Target: the 3-oxoacyl-[acyl-carrier-protein] reductase MabA.

Target sequence: MNAAGWDRTDQFLNATPEFAEKVVAINYLGPVHMCSAFLPGMIEAGGGRVVNLASDAGRVGSAGETIYAGAKGGVIALTKSLAREMARHQITVNCVCPGPTDTPLFAAQPEKLKEALVKAIPFRRLARPEEVAAPVLFFASDAASFITGQVISVSGGLTMAG

Starting nanobody, numbered straight through from its first residue: DVQLVESGGGLVQAGGSLRLSCAASGFTFGDYLMYWGRQAPGKGREWVSGILPNSDGTAYASSVKGRFTISRDNAKNTLYLQMNNLKPEDTALYYCVKNIGNIILVRPGGDIFGYWGQGTQVTVSS

Predicted structure:
């Protein structure tokens, strides 16, 4: 797993401090540091777009991913708070929350887990990677110029939240 | 480590065509939204085109729409840009771009942050 985040499914009580720190550093502090480094230049340039990738685990929780869900929940909150701060600078800040997606990492999961997850999704299938990327491209474009502070799940109906 | 190697640039007369390629490694290429960016002499970097992981959706800067076509071959981990009806204002260093982690940042004018390759020079003579 590379660009979207880092996690390992396990019970909360099995987590070591080192694991917890790594999950928070990669999944939460990564986006924080990028925003800190690049927002000043975007302000000077007169605007821009920020699109965070969180997770449905951050919206509704996910057993076996408790620390990860916390980090991704932080990204959701960061999106909303930065959107308020950046509005005067003509910078939009939005967030895409993928649900279960057809990736090599998901394909490697036990068949019973995969079947159970698919059965839980109203569309009865995983998202394709392009289906997750499409809202990201939209939020990054000028077509989304009046949309800020928004959080959208791409989950085939698995997650429905306000 | 992420590596992006662009090729296919060169000198071409206005109205001509070029096809750029980007060989990608160090990540699961087929999972990512990919971009072409460019930087003209004395100008800032700007986004040119983007493509969804499976090629189903593309987007273009207004300055190149209708003339440039982005495509990808996920089996070969390669990104392409077909550039037709080239104009002198298309002269730039062209870069393959992969997003950084869990965030996308775009400045006015289309400058997008990410892992940028070394670039391939395109020069369009009048």
């Amino acid at each position: 797993m590379n660009a979207a985040g880092w996690d390992r499914t396990d019970q909360f009580l099995n987590a070591t401090p080192e694991f917890a720190e790594k999950v928070v550093a990669i999944n939460y502090l990564g986006p924080v540091h990028m925003c800190s480094a690049f927002l000043p230049g975007m302000i000077e340039a007169g605007g821009g777009r920020v699109v965070n990738l969180a997770s449905d685990a951050g919206r509704v929780g996910s057993a076996g991913e408790t620390i990860y869900a916390g980090a991704k929940g932080g990204v959701i909150a960061l999106t909303k708070s930065l959107a308020r701060e950046m509005a005067r600078h003509q910078i939009t800040v939005n967030c895409v929350c993928p649900g279960p997606t057809d990736t090599p990492l998901f394909a490697a999961q036990p068949e019973k887990l995969k079947e159970a997850l698919v059965k839980a999704i109203p569309f009865r299938r995983l998202a394709r990677p392009e289906e997750v990327a499409a809202p990201v491209l939209f939020f990054a474009s000028d077509a989304a110029s009046f949309i800020t502070g928004q959080v959208i799940s791409v989950s085939g109906g698995l997650t429905m939240a306000g | 480590d992420v590596q992006l190697v662009e090729s296919g640039g060169g000198l071409v007369q206005a109205g001509g065509s070029l096809r750029l390629s980007c060989a990608a490694s160090g990540f699961t290429f087929g999972d990512y939204l990919m971009y072409w960016g460019r930087q003209a002499p004395g100008k800032g970097r700007e986004w040119v085109s983007g493509i969804l992981p499976n090629s189903d959706g593309t987007a273009y800067a207004s300055s190149v729409k209708g003339r440039f076509t982005i495509s990808r071959d996920n089996a070969k981990n390669t990104l392409y840009l077909q550039m037709n009806n080239l104009k002198p204002e298309d002269t730039a260093l062209y870069y393959c771009v992969k997003n950084i982690g869990n965030i996308i940042l775009v400045r006015p004018g289309g400058d997008i942050f990410g892992y940028w390759g070394q670039g391939t020079q395109v020069t369009v003579s009048s």

The structures and the binding outcomes below all come from computational prediction; none of them was measured.

## Round 1: positions 100, 102 and 113

The starting nanobody was the first template. Three CDR3 swaps went in together: Ile100→Thr + Asn102→Asp + Phe113→Leu. Ile100 had rested on the target's Met34, and Phe113 on its Phe38 and Met42, all on one helix. Asn102 had paired backbone to backbone with the target's Leu53, while its side chain hydrogen-bonded to the backbone of Gly5.

The trio was predicted to strengthen binding, and it became the template. Thr100 still met Met34, and Leu113 still covered Phe38 and Met42. Asp102 kept both hydrogen bonds, touched Ala4 and formed a salt bridge with the target's Lys72. The binder also shifted in its pose, bringing its Tyr115 onto Met34 and Phe38. With so much moving at once, the contacts don't show which swap mattered.

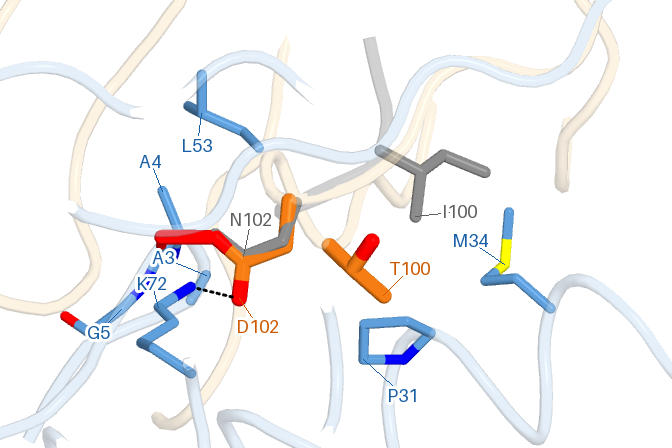
Ile100→Thr and Asn102→Asp near the target's Gly5, Met34, Leu53 and Lys72, with the old side chains in gray, the new ones in orange and the target's residues in blue. The close-ups each come from a single predicted structure, whose polar contacts are dashed; a bond that most other predictions lack is treated as absent in the text.

## Round 2: positions 31, 57 and 105

The swaps were Asp31→Trp + Gly57→Ala + Leu105→Tyr, one in each CDR. Asp31 had sat only marginally near the target's Lys22, and Gly57 had no steady contact. Leu105 was well buried, against the target's Met34, Cys35, Met42 and Val50.

This set was predicted to weaken binding severely, so the template stayed. The model gave no reliable placement for the variant, which leaves no new contacts to read. Tyr105 would bring a bulkier side chain with a polar hydroxyl into a mostly nonpolar pocket, a possible cause, but the other two swaps can't be cleared.

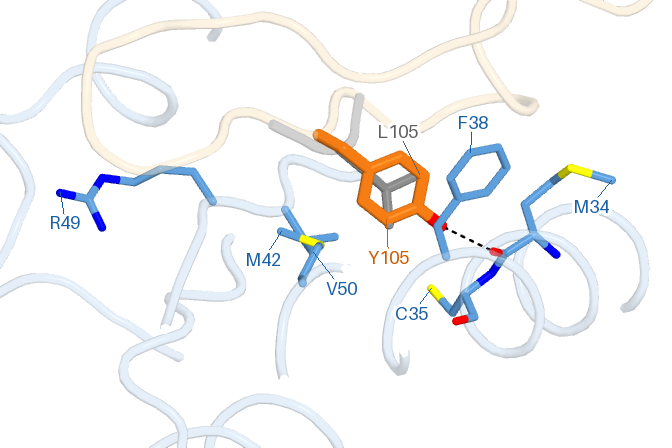
Leu105→Tyr beside the target's Met34, Met42 and Val50.

## Round 3: position 115

One swap, Tyr115→Arg, was made near the end of CDR3. The tyrosine had rested on the target's Met34 and Phe38.

Binding was predicted to weaken, and the template was kept. No trustworthy pose came back. Since this swap stood alone, the loss belongs to it: a positive charge probably suits a spot beside methionine and phenylalanine poorly.

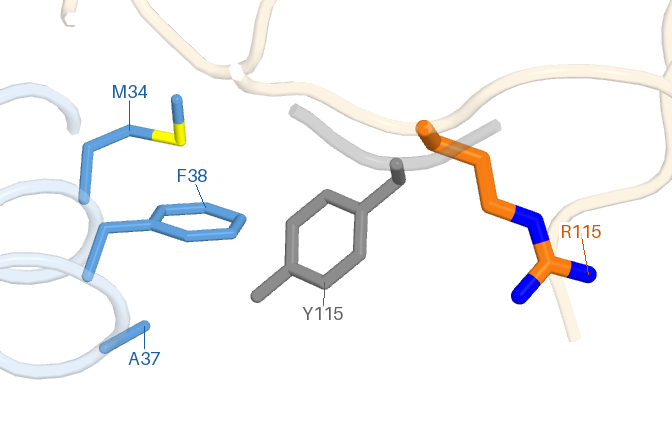
Tyr115→Arg beside the target's Met34, Ala37 and Phe38.

## Round 4: positions 32 and 100

Tyr32→Phe in CDR1 was paired with Thr100→Asp in CDR3. Tyr32 had no steady contact with the target, and Thr100 touched Met34.

Predicted binding was essentially unchanged, and the template stood. Phe32 still made no steady contact. Asp100 reached the target's Gly30 as well as Met34, and the side chain of the binder's Asp102 picked up a hydrogen bond to the backbone of Ala4. These modest gains did not translate into a better prediction, and the contacts don't say why.

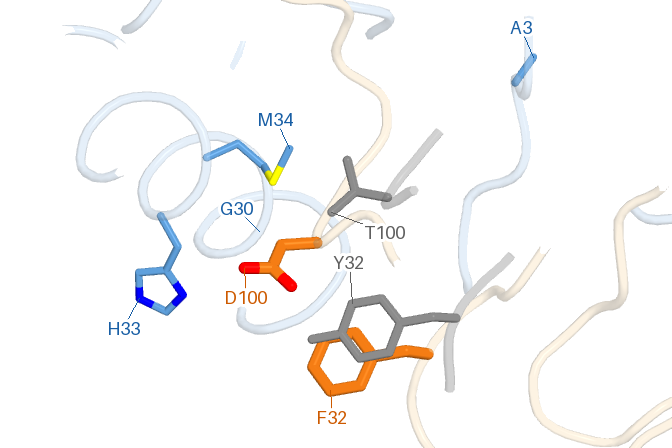
Thr100→Asp and Tyr32→Phe, with the target's Ala3, Gly30, His33 and Met34.

## Round 5: positions 32 and 114

Tyr32→Ser was combined with Gly114→Ala. Position 32 was still idle at the interface, while Gly114 came only marginally close to the target's Met34 and Phe38.

Again the prediction hardly moved, and the template was retained. Ser32 found no steady contact, and Ala114 stayed at the same margin. Nearby, the binder's Asn99 gained Met34 as its Tyr115 lost it. Both swaps were small changes at lightly used positions, which may be why little happened.

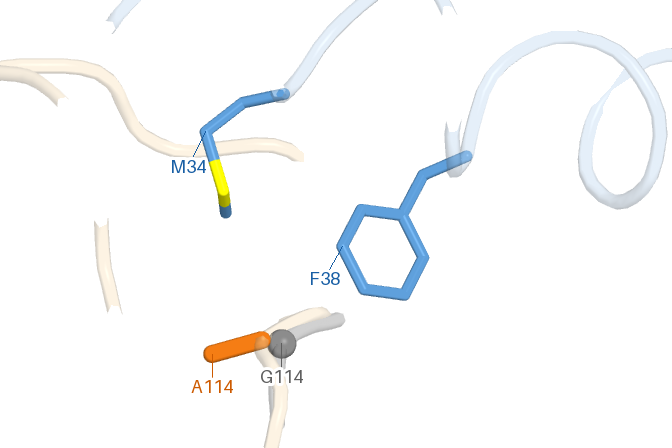
Gly114→Ala near the target's Met34 and Phe38.

## Round 6: position 31

Asp31→Pro was made alone in CDR1. The aspartate had offered only a marginal approach to the target's Lys22.

The swap was predicted to strengthen binding, and Pro31 entered the template. It rested on the target's Ile26, a nonpolar partner that a compact, uncharged proline likely suits better than aspartate does. The pose shifted too: the binder's Asn99 now touched Met34, and the side chain of its Thr100 hydrogen-bonded to the backbone of Gly30.

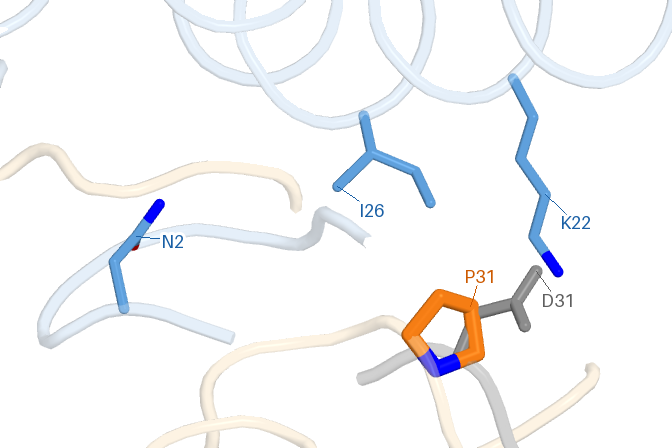
Asp31→Pro near the target's Asn2, Lys22 and Ile26.

## Round 7: positions 56, 58 and 102

Two CDR2 swaps and one in CDR3 came together: Asp56→Ser + Thr58→Val + Asp102→Glu. Asp56 lay at the fringe of the target's Asn2 and Thr103, and in the starting pose it had also been close to the like-charged Glu130. Thr58 only grazed Pro129. Asp102 held its backbone pairing with Leu53 and its salt bridge with Lys72.

The set was predicted to strengthen binding, and all three were carried forward. The side chain of Ser56 hydrogen-bonded to the backbone of the target's Ala3. Val58 grazed Pro129, Glu130 and Ala133. Glu102 kept the backbone pairing and the salt bridge, while its side chain hydrogen-bonded to the backbone of Gly5. Removing a negative charge near Glu130 may have helped, but the three effects can't be separated.

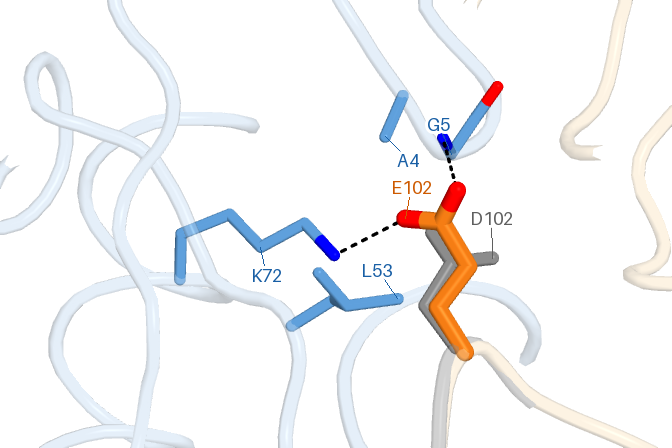
Asp102→Glu near the target's Ala4, Gly5, Leu53 and Lys72.

## Round 8: positions 57, 103 and 104

The swaps were Gly57→Gln + Ile103→Arg + Ile104→Val. Gly57 grazed the target's Pro129. In the heart of CDR3, Ile103 was packed among the target's Pro31, Met34, Val50 and Asn52, and Ile104 paired backbone to backbone with Val51.

Binding was predicted to weaken greatly, and the template did not change. The variant had no dependable pose. Placing charged arginine in Ile103's largely nonpolar surroundings is the likeliest problem, although it was not tested alone.

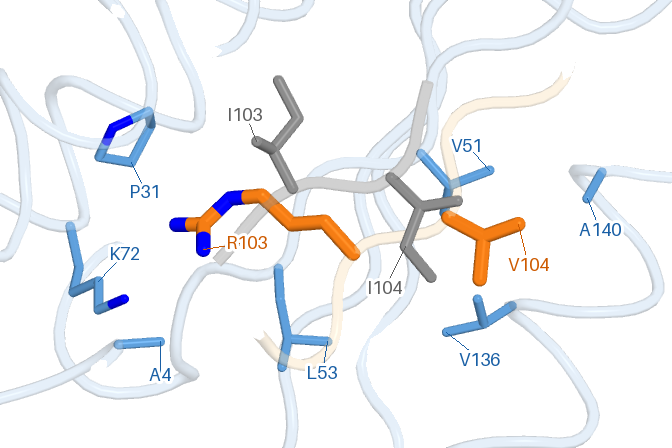
Ile103→Arg and Ile104→Val near the target's Pro31, Val51, Leu53 and Val136.

## Round 9: positions 59 and 115

Ala59→Pro, beside the target's Leu137, was joined to Tyr115→Glu. Tyr115 was again resting on the target's Met34 and Phe38.

A large predicted loss of binding followed, so the template held. The model could not settle on a pose. Glu115 puts a charge where the target is nonpolar, as Arg115 had, and that probably contributed; the share due to Pro59 is unknown.

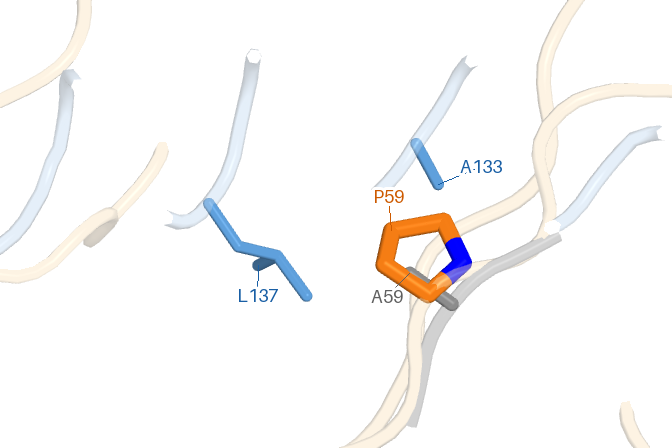
Ala59→Pro near the target's Ala133 and Leu137, with the variant laid onto the earlier design's pose.

## Round 10: positions 56, 100 and 113

This round combined Ser56→Asp + Thr100→Pro + Leu113→Phe. Two of these restored starting residues. Ser56's side chain was bonded to the backbone of Ala3, Thr100's to the backbone of Gly30, and Leu113 lay on the target's Phe38 and Met42.

The combination was predicted to weaken binding severely, and the template remained. There was no reliable pose to inspect. Proline cannot replace the threonine's side-chain hydrogen bond, but whether that drove so large a loss is unclear.

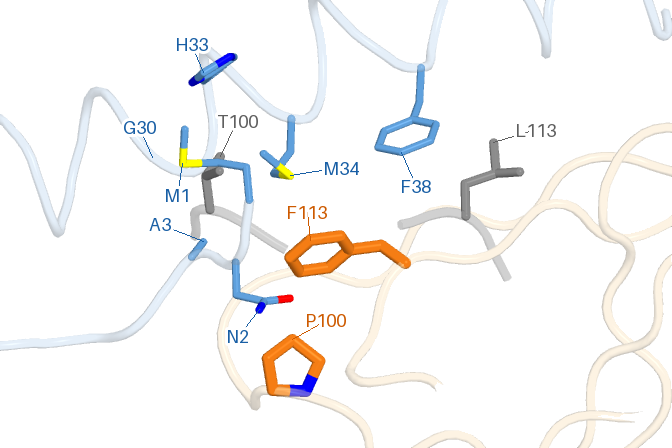
Leu113→Phe and Thr100→Pro near the target's Gly30, Met34 and Phe38.

## Round 11: positions 106 and 114

Val106→Gln and Gly114→Phe were made together in CDR3. Val106 paired backbone to backbone with the target's Arg49, and Gly114 sat at the margin of Met34 and Phe38.

Predicted binding fell sharply, leaving the template as it was. The pose could not be trusted. Phenylalanine is far larger than glycine and may not fit at 114, but the polar Gln106 is an equally open suspect.

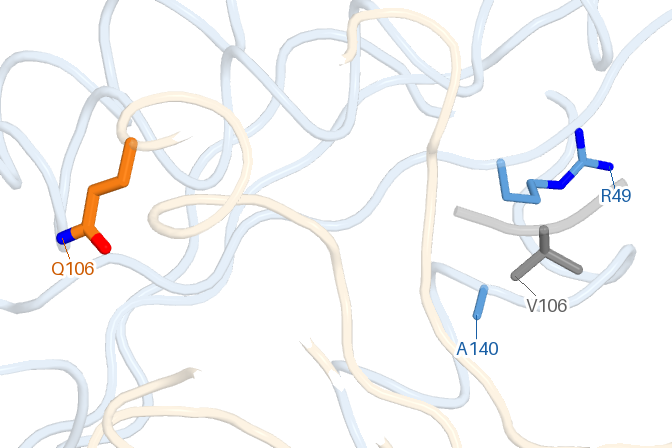
Val106→Gln near the target's Arg49 and Ala140, with the variant laid onto the earlier design's pose.

## Round 12: position 55

Ser55→Gln was a single swap in CDR2, where the serine only grazed the target's Thr103.

It was predicted to leave binding about the same, and the template was kept. Gln55 grazed Thr103 and Pro129. The longer polar side chain found no firm contact, which fits the flat result.

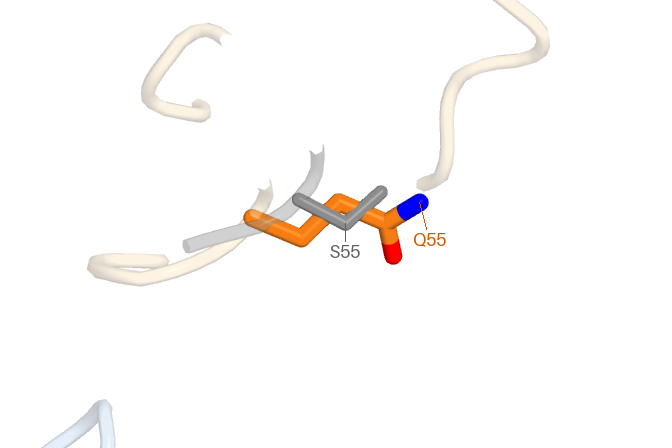
Ser55→Gln, with no target residue close enough to be drawn.

## Round 13: position 31

Pro31→Tyr revisited CDR1 on its own. The proline was resting on the target's Trp6 and Ile26.

The swap was predicted to weaken binding, and Pro31 stayed in the template. Tyr31 kept both partners and added Lys22, so the contacts don't explain the loss.

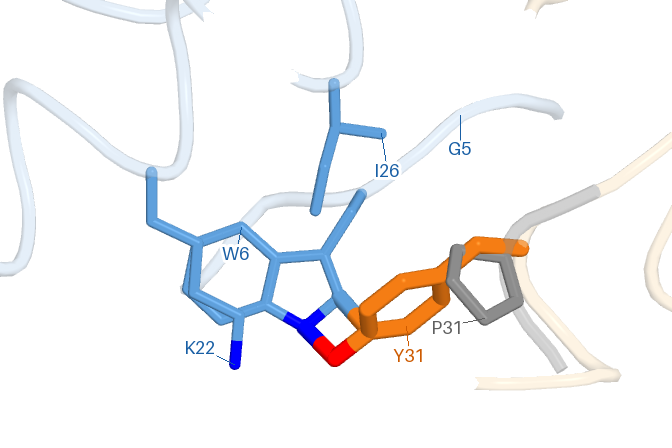
Pro31→Tyr near the target's Gly5, Trp6, Lys22 and Ile26.

## Round 14: positions 57 and 106

Gly57→Ala + Val106→Ile made two residues slightly larger. Gly57 grazed the target's Pro129, and Val106 held its backbone pairing with Arg49.

Despite the modest chemistry, binding was predicted to weaken greatly, and the template was unchanged. No dependable pose emerged. Either position may lack room for extra bulk, but the pair leaves that unresolved.

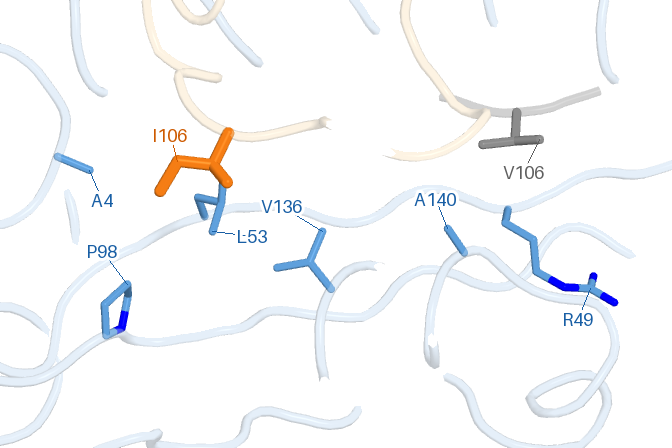
Val106→Ile near the target's Arg49, Leu53 and Val136, with the variant laid onto the earlier design's pose.

## Round 15: position 100

Thr100→Pro, part of an earlier trio, was now made alone. The threonine touched Met34 and hydrogen-bonded through its side chain to the backbone of the target's Gly30.

Binding was predicted to weaken, so Thr100 stayed. Pro100 kept Met34 but lost the hydrogen bond, a likely cost in this template, where position 102 was glutamate. The binder's Leu105 gained contact with Phe38.

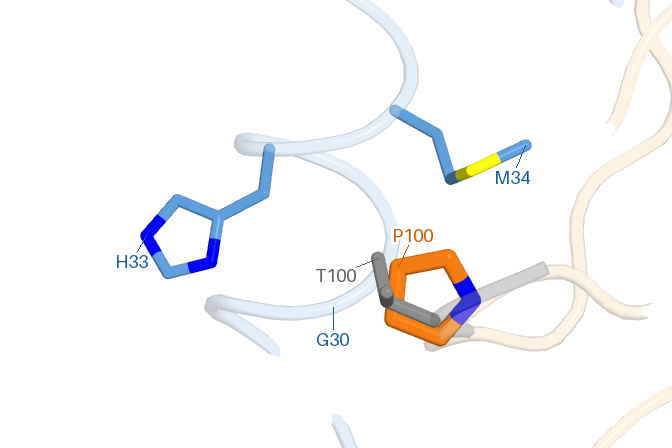
Thr100→Pro near the target's Gly30, His33 and Met34.

## Round 16: positions 100 and 102

Thr100→Pro was tried again, now with Glu102→Asn. Thr100 had the contacts just described. Glu102 touched Ala4, paired through its backbone with Leu53, and used its side chain to reach Lys72 and the backbone of Gly5.

The pair was predicted to strengthen binding, and it became the template. Asn102 kept the Leu53 pairing but gave up Ala4, Gly5 and Lys72. In CDR1, the binder's Pro31 now paired backbone to backbone with the target's Gly5, and its Tyr32 touched Ile26. Those gains may outweigh the lost polar contacts. Pro100 had fared badly beside Glu102, so its value seems to depend on its neighbor; Asn102 was not tested alone here.

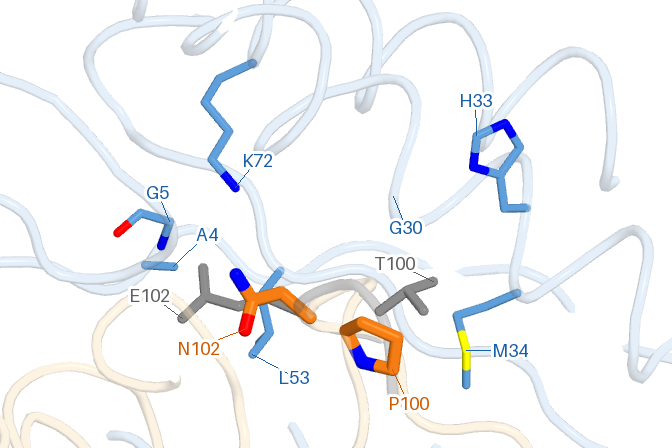
Glu102→Asn and Thr100→Pro near the target's Gly5, Gly30, Met34, Leu53 and Lys72.

## Round 17: positions 52, 100 and 113

Three nonpolar residues were exchanged for others: Leu52→Met + Pro100→Met + Leu113→Ile. Leu52 grazed the target's Leu53 and Val132, Pro100 touched Met34, and Leu113 covered Phe38 and Met42.

The trio was predicted to weaken binding, and the template stayed. Met52 made firmer contact with Leu53 and Val132, while Met100 and Ile113 kept their predecessors' partners. The backbone bond between the binder's Pro31 and the target's Gly5 disappeared, which may be part of the cost.

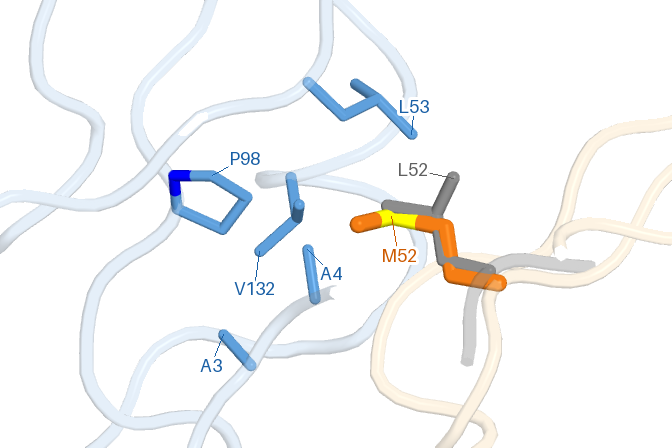
Leu52→Met near the target's Ala3, Leu53 and Val132.

## The design that came out ahead

The round 16 template finished as the best design, with predicted binding far stronger than the starting nanobody's. It differs from the start by Asp31→Pro, Asp56→Ser, Thr58→Val, Ile100→Pro and Phe113→Leu. Position 102 passed through aspartate and glutamate and returned to asparagine.

Final sequence: DVQLVESGGGLVQAGGSLRLSCAASGFTFGPYLMYWGRQAPGKGREWVSGILPNSSGVAYASSVKGRFTISRDNAKNTLYLQMNNLKPEDTALYYCVKNPGNIILVRPGGDILGYWGQGTQVTVSS

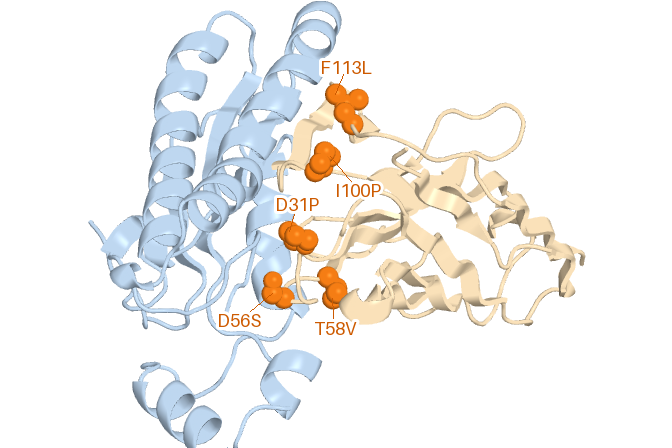
The whole final complex, with the target in pale blue, the nanobody in pale orange and the side chains that differ from the start as orange spheres.

## What this target wants from a binder

The predictions favor a CDR3 that lines up with the target's strand at Arg49, Val51 and Leu53 through the backbones of Val106, Ile104 and Asn102. Between these, Ile103 and Leu105 supply nonpolar side chains for Met34, Phe38, Met42 and Val50. Sets that put arginine at 103 or tyrosine at 105 collapsed, though neither swap was isolated.

Position 115 favors an aromatic tyrosine over charge: arginine alone was predicted to hurt, and glutamate was part of a failed pair. Position 113 suits a nonpolar residue, with leucine in the best design, but its rivals were never tested alone.

In CDR1, proline at 31 has the clearest support, having beaten aspartate and tyrosine in single swaps. In CDR2, a small, neutral, polar serine at 56 is favored near Ala3, though its benefit came in company.

Positions 100 and 102 are best chosen together. Proline at 100 looked poor beside glutamate and good beside asparagine, so the salt bridge to Lys72 appears dispensable.

Caution is sensible at Gly57 and Val106, since every set that changed either was predicted to do far worse, always with other swaps present. Position 55 tolerated glutamine, and little changed when 32 was varied alongside a second swap; neither looks like a promising place to gain affinity.